# Minibinder design against the bacterial Gll1679 protein

Target, Gll1679: MSSFVLDCSIAICWCIEDEATPQTDALLERLRDEGAIVPPLWYFELGNVLLQAERRGRLNAAQVSARLGLIAELPISSDEGRAARALHETLLLARGEKLTLYDAAYLELAMRRALPIATKDSALRAAALRVGVDVLPP

Starting binder: NRMKRIAEAVARLSDEELEAAVRREDRIRAFARGLDPVDRFFVLLFLVFAVEELEARRRRRRRRRRRR

Backbone model:
Amino acid sequence: MSSFVLDCSIAICWCIEDEATPQTDALLERLRDEGAIVPPLWYFELGNVLLQAERRGRLNAAQVSARLGLIAELPISSDEGRAARALHETLLLARGEKLTLYDAAYLELAMRRALPIATKDSALRAAALRVGVDVLPP
Amino acid sequence: NRMKRIAEAVARLSDEELEAAVRREDRIRAFARGLDPVDRFFVLLFLVFAVEELEARRRRRRRRRRRR
């Protein structure tokens, strides 16, 4: 089945009310039909964004727990079985495209699986286009 | 967009309607388990927003009492 690589920046739009757009809503419909795949670090990034929102007073602890529960209902799978070669390729990609290692992990996954990447991060979008990975929303 | 429409619908509910939805949380969650994952997400989102709206209204009422 088709899928896409899901960056944390898109998932945040689904659980924080003032981040939602028609384009990110349309990606939820695509998710329903195709599912999405993430690197394992994605879960830590999601948790960190919500934890920082709590620390800044944007959300309280109950609200963070609620958002985590909502995301857990979605058909998102983790990329299992990463080999040492995937880390090496990720590092080379980070150097070559001047990305953080974390952003490069998303791009490496998209390249390895020949999938588009869903992200709002401008640096990651630009890098994806340079290496021939389709970007969502277009 | 659907999230915004859900938030607007919740904002229009009466206190009684919000309280009824919150009291029925377990039933709503049981119903949602029978839906596909994205439809379930939106049902649960409605419930989350309903709880938050009811708490916000309670906070506003408490602030008014303290200002007297």

All structures and changes in binding described here are predicted, not measured.

## The binder's N-terminus and helix 3

The first mutant combines R2T, V38L and L44N, and its complex is likely far looser than that of the starting design, which serves as the template. In the template, R2 hydrogen-bonds through its backbone to target D25 and forms a salt bridge with target E29, while V38 and L44 lie against target R32 and E73. The mutant cannot be placed reliably on the target, so its new contacts are unknown.

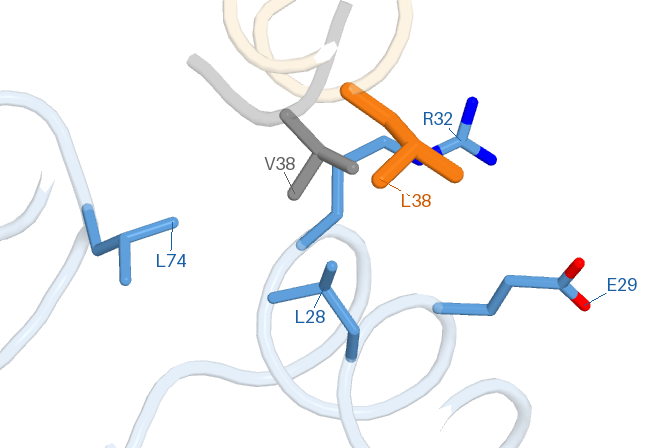
V38L near target L28, E29, R32 and L74, with the old side chain gray, the new one orange and target residues blue. Throughout, dashed lines are the polar contacts of just the one model drawn; some don't hold up in repeat predictions, and the text doesn't count them.

With R2Y, D36A, L44R and V48I, the binder likely ranks far below the template. No dependable structure emerges. Alanine cannot keep the salt bridge from loop residue D36 to target R32, nor tyrosine the one to target E29, but the cost cannot be divided among the mutations.

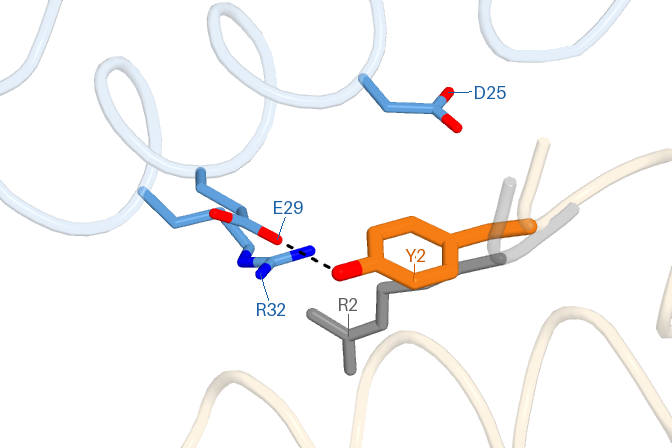
R2Y beside target D25, E29 and R32.

For F49E alone, predicted binding is weakened. F49, on helix 3, only grazes target E17 and R67. The glutamate finds no lasting partner, and binder M3 loses contact with target C15 and E17. A negative charge near the target's E17 may push this part of the interface apart.

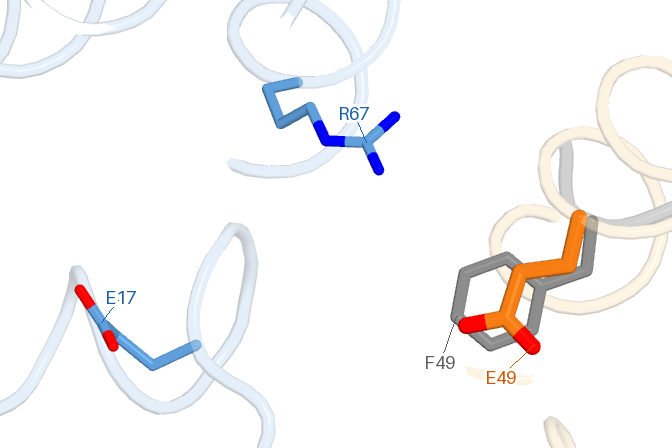
F49E with target E17 and R67.

The complex bearing R2K, F42M, L44F and V48I is likely much looser than the template's. Each mutation preserves charge or hydrophobicity, yet the binding geometry becomes uncertain. F42 normally rests on target L28, and V48 on target A66 and L70, so shape may matter along helix 3, though no mutation is isolated.

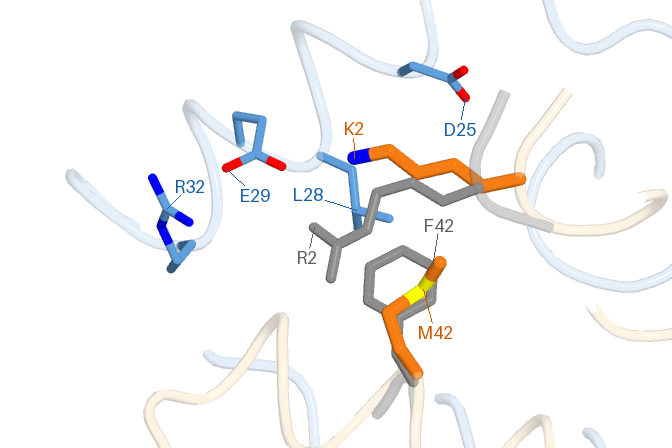
R2K and F42M near target D25, L28, E29 and R32.

With V38T, F41I and E52S, the binder likely falls well below the template. F41 had nestled among target W14, L28, L70 and L74, and E52 had paired with target R67. Removing both the ring and the charge plausibly hurts, but the mutant gives no trustworthy structure to confirm it.

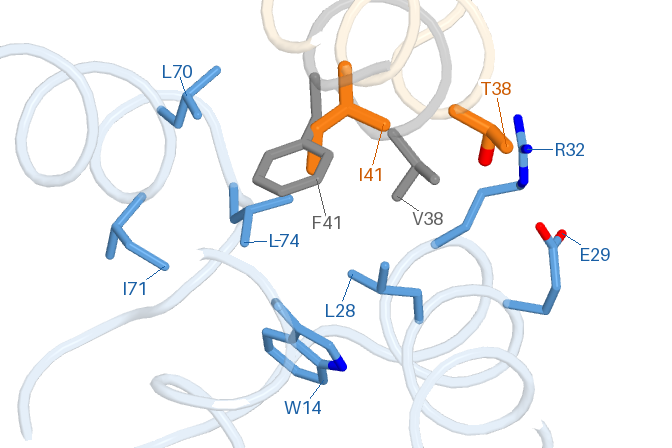
F41I and V38T overlaid on the template's pose, near target W14, L28, R32, L70 and L74.

For V38I alone, predicted binding is improved. Valine touches only target R32, whereas isoleucine also reaches target L28 and L31, suggesting that its extra carbon fills hydrophobic space along that helix. Binder N1 also gains a hydrogen bond to the backbone of target A20. This mutant becomes the template.

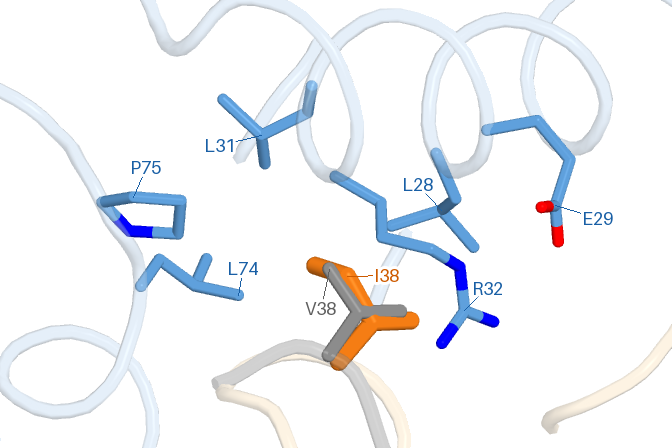
V38I among target L28, L31, R32 and P75.

## Helix 3 against the target's helices

The complex carrying M3I, F41W, V48A and E52I is likely far looser than the template's. Its arrangement is unresolved. Tryptophan may crowd the site where F41 meets target W14, C15, L70 and L74, but the mutant also shrinks V48 and gives up the salt bridge to target R67.

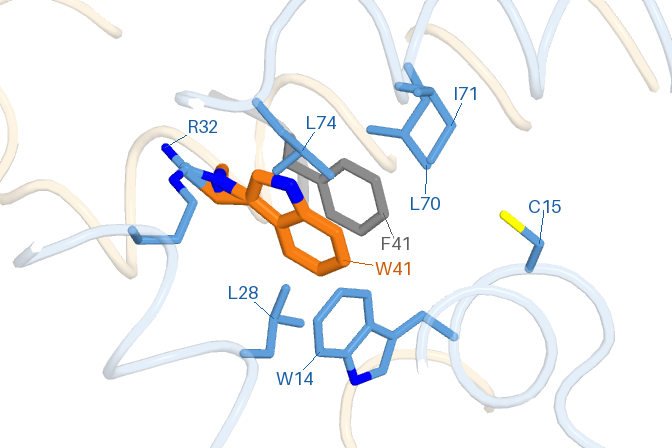
F41W among target W14, C15, L70 and L74.

With M3E, I38Q and V48L, the binder likely ranks far beneath the template. M3 had touched target C15, and I38 target L28, L31 and R32. Polar replacements probably suit these largely nonpolar contacts poorly, although the mutant settles into no clear position that would show this.

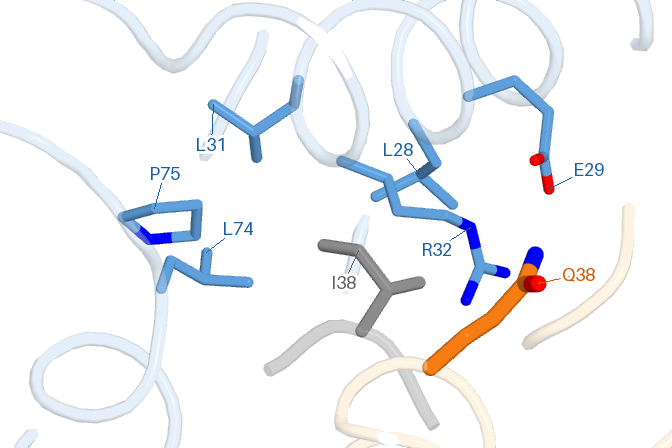
I38Q overlaid on the template's pose, near target L28, L31, R32 and P75.

For D39I, V48T and E52I, predicted binding is greatly weakened. The isoleucines remove the acids that paired with target R32 and R67, and threonine adds a hydroxyl where valine met target A66 and L70. Without a reliable structure, lost charge pairing is only a reasonable guess at the cause.

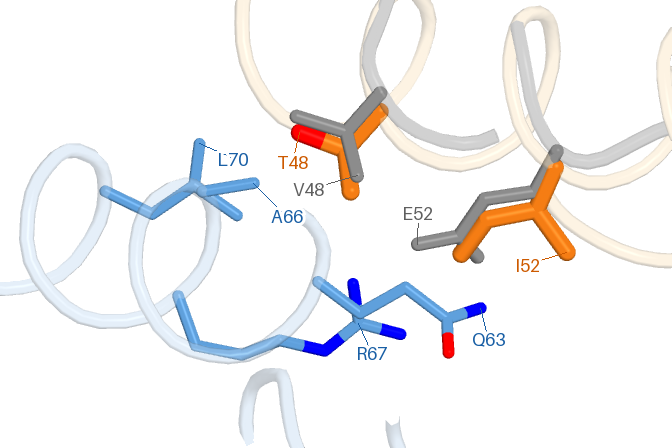
E52I and V48T overlaid on the template's pose, facing target Q63, A66, R67 and L70.

## The target's A20 loop and nearby helices

The complex bearing N1S, M3V, D15T and F42Y is likely far tighter than the template's. S1 trades a hydrogen bond to the backbone of target A20 for one to target D25. V3 leaves target C15 for W14, E17 and A20, and its backbone also bonds to target D25. Binder K4 now engages target E17 and A20.

On helix 3, Y42 keeps the contact with target L28 and adds a hydrogen bond to target E29, which phenylalanine cannot offer. Position 15, on helix 2, has no steady contact before or after. The gain may reflect a better seated N-terminus, the new hydroxyl or both. All four mutations enter the template.

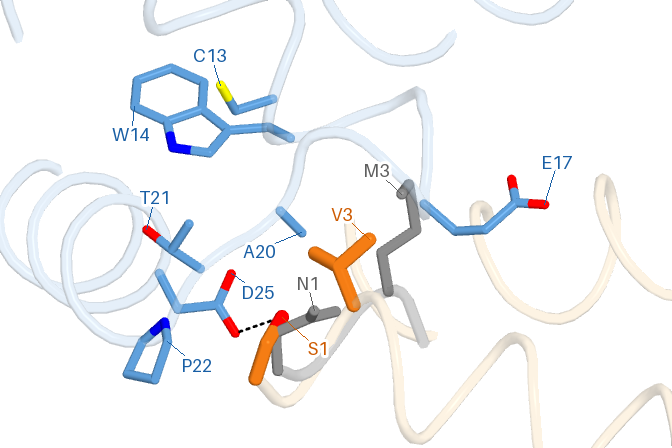
M3V and N1S near target W14, E17, A20, T21 and D25.

With I38N alone, the binder likely drops far below the template. I38 had fitted against target L28, L31, R32 and P75, and with asparagine no convincing complex forms. Together with V38I, this suggests that the site rewards a well-fitted hydrophobic side chain.

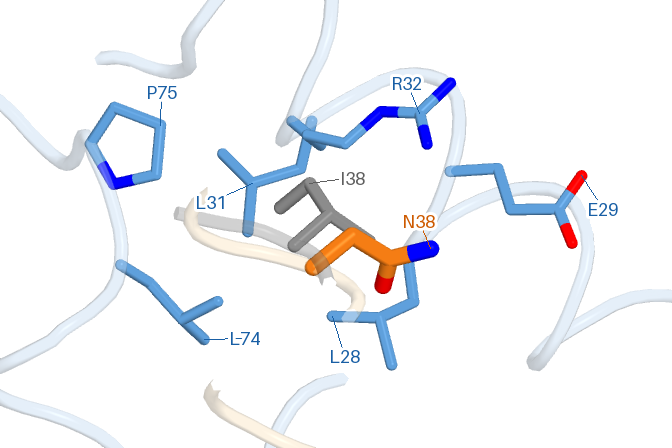
I38N among target L28, L31, R32 and P75.

For S1P, D39N and L45F, predicted binding is weakened. Proline reaches target P22 but loses the hydrogen bond to target D25, and binder V3 lets go of target W14, A20 and D25. N39 reduces the salt bridge with target R32 to a hydrogen bond. New contacts from F45 to target C15 and F49 to target R67 apparently fail to compensate.

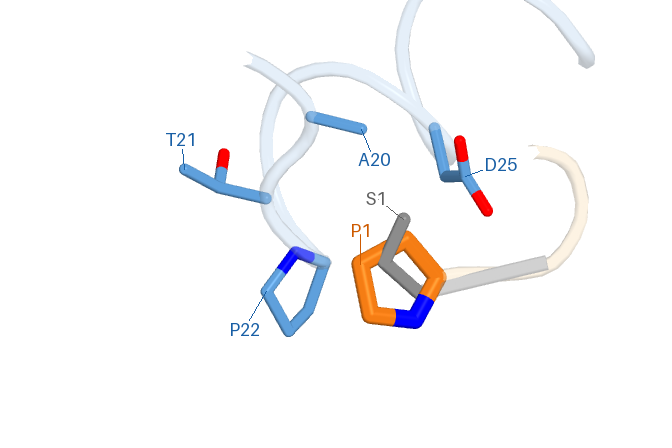
S1P beside target A20, T21, P22 and D25.

## Around target W14 and E17

The complex with A7G, A11R and F41Y is likely tighter than the template's. On helix 1, glycine gives up most of alanine's contact with target E17, while position 11, previously unengaged, forms a salt bridge with that glutamate. Y41 retains the ring's hydrophobic neighbours and adds a hydrogen bond to the backbone of target W14. Either new polar contact could explain the gain, and all three mutations are carried forward.

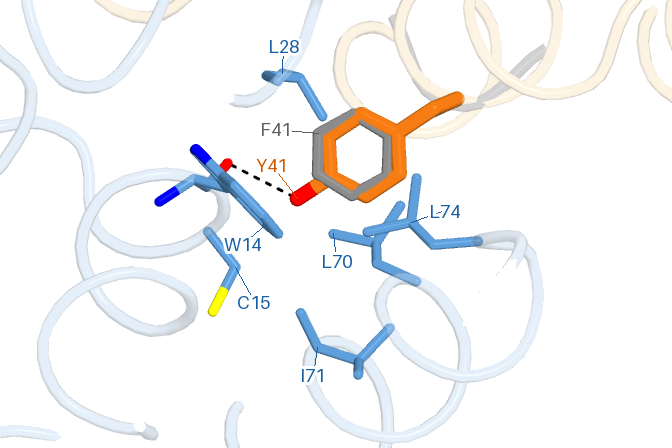
F41Y among target W14, L28, L70 and L74.

With K4R, R40E, Y42R and E52D, the binder likely ranks below the template. R4 and D52 keep most of their predecessors' contacts. However, E40 loses the salt bridge to target E73, and R42, though paired with target E29, abandons target L28 and brings positive charge near target R32. These two look the likelier causes, alongside the loss of binder V3's bond to target D25.

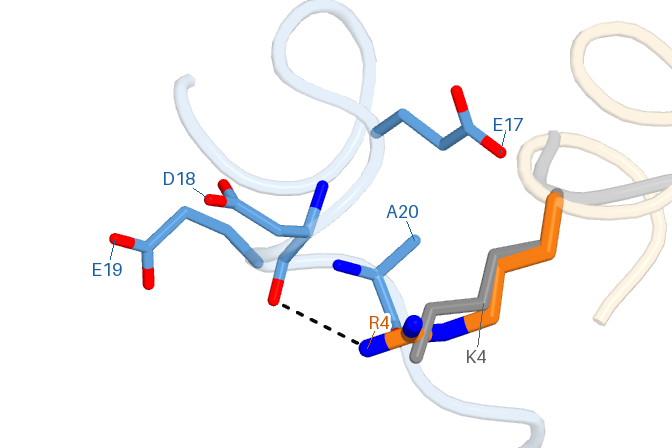
K4R beside target E17, D18, E19 and A20.

For E25Q, R40H and Y41F, binding is expected to weaken. Binder position 25 stays out of contact. H40 only brushes target E73, where arginine made a salt bridge, and F41 keeps its packing but cannot bond to the backbone of target W14. Binder V3 and I38 also lose contacts. This fits a useful role for the Y41 hydroxyl without isolating it.

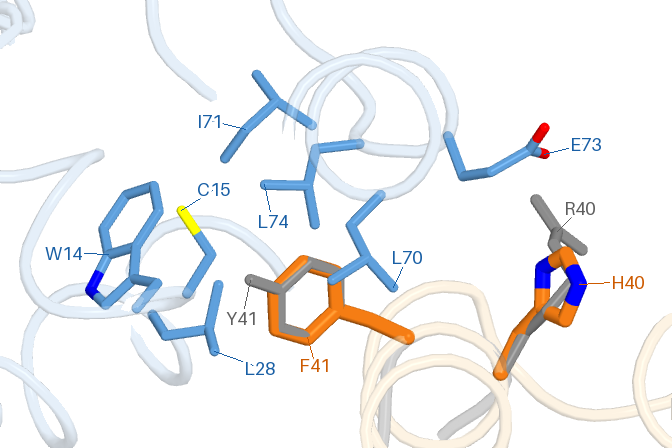
Y41F and R40H near target W14, L28, L70, E73 and L74.

## Helix 1 and the ends of helix 3

The complex bearing R2Y alone is likely about as tight as the template's, and the mutation is not kept. Tyrosine loses the backbone hydrogen bond to target D25, and binder S1, V3 and I38 also shed contacts. Removing a positive charge near target R32 may offset this, particularly as R2 no longer pairs with target E29 in this template.

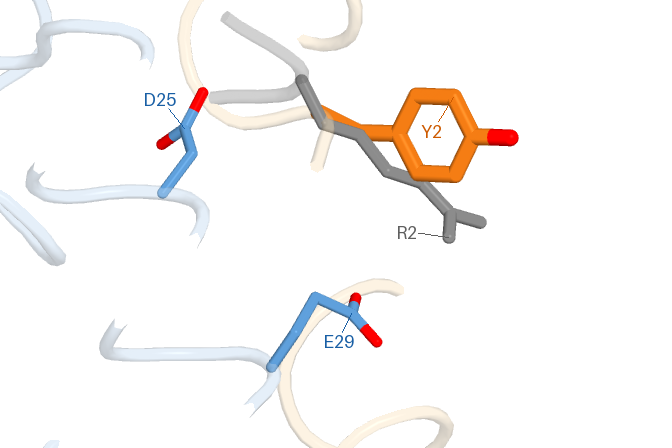
R2Y beside target D25 and E29.

With R2F, E8Q, D36P and E52F, the binder likely ranks far below the template. Its placement is uncertain. Since position 2 tolerates tyrosine here and E8 scarcely reaches target E17, suspicion falls on the lost salt bridges from D36 and E52 to target R32 and R67, or on proline constraining the loop.

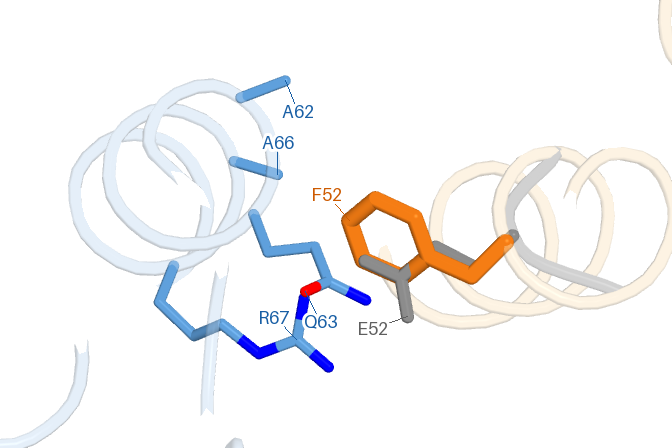
E52F overlaid on the template's pose, near target A62, Q63, A66 and R67.

For V3L, K4Q and Y41A, predicted binding is sharply weakened. Alanine removes the ring and hydroxyl that engaged target W14, while the other mutations alter residues lying against target A20. An emptied hydrophobic site is a plausible cause, but the modelled complex is too uncertain to tell.

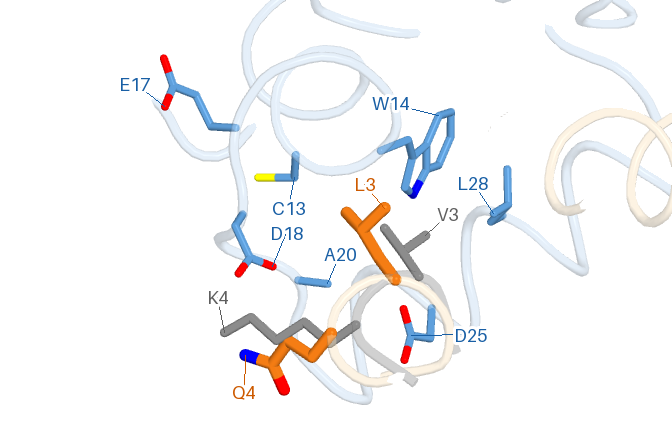
V3L and K4Q near target W14, E17, D18, A20 and D25.

The complex carrying S1N, K4N, D39I and Y41I is likely much looser than the template's. No well-defined binding mode remains. The mutant changes two contacts with the target's A20 loop, removes an acid paired with target R32 and replaces the ring at position 41, any of which could contribute.

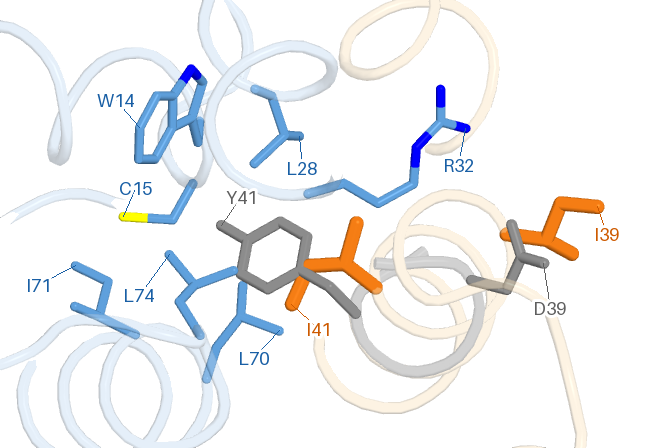
Y41I and D39I near target W14, L28, R32, L70 and L74.

## The whole interface

The best design carries N1S, M3V, A7G, A11R, D15T, V38I, F41Y and F42Y. Its interface is modelled with confidence, and it is predicted to bind far better than the starting design.

Final binder: SRVKRIGEAVRRLSTEELEAAVRREDRIRAFARGLDPIDRYYVLLFLVFAVEELEARRRRRRRRRRRR

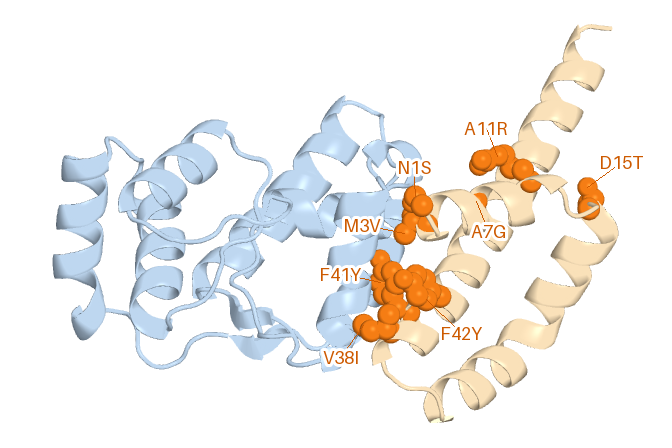
The final complex, with the target pale blue, the binder pale orange and side chains that differ from the start as orange spheres.

The predictions favor a hydrophobic face on helix 3. The clearest preference is isoleucine at 38, against target L28, L31, R32 and P75. Tyrosines at 41 and 42 combine packing with hydrogen bonds to the target's W14 backbone and E29, though each arrives alongside other mutations. Binder L45 and V48 cover target L70.

Around this face, the predictions favor complementary charges: acids at 36 and 39 for target R32 and at 52 for target R67, and arginines at 40 and 11 for target E73 and E17. At the N-terminus, S1, V3 and K4 suit the target surface around A20 and D25, while position 2 accepts tyrosine as well as arginine.

Single mutations argue against asparagine at 38 and glutamate at 49. With less certainty, combined mutations argue against resizing the ring at 41, placing proline at 1, or giving up the salt bridges that flank the hydrophobic face.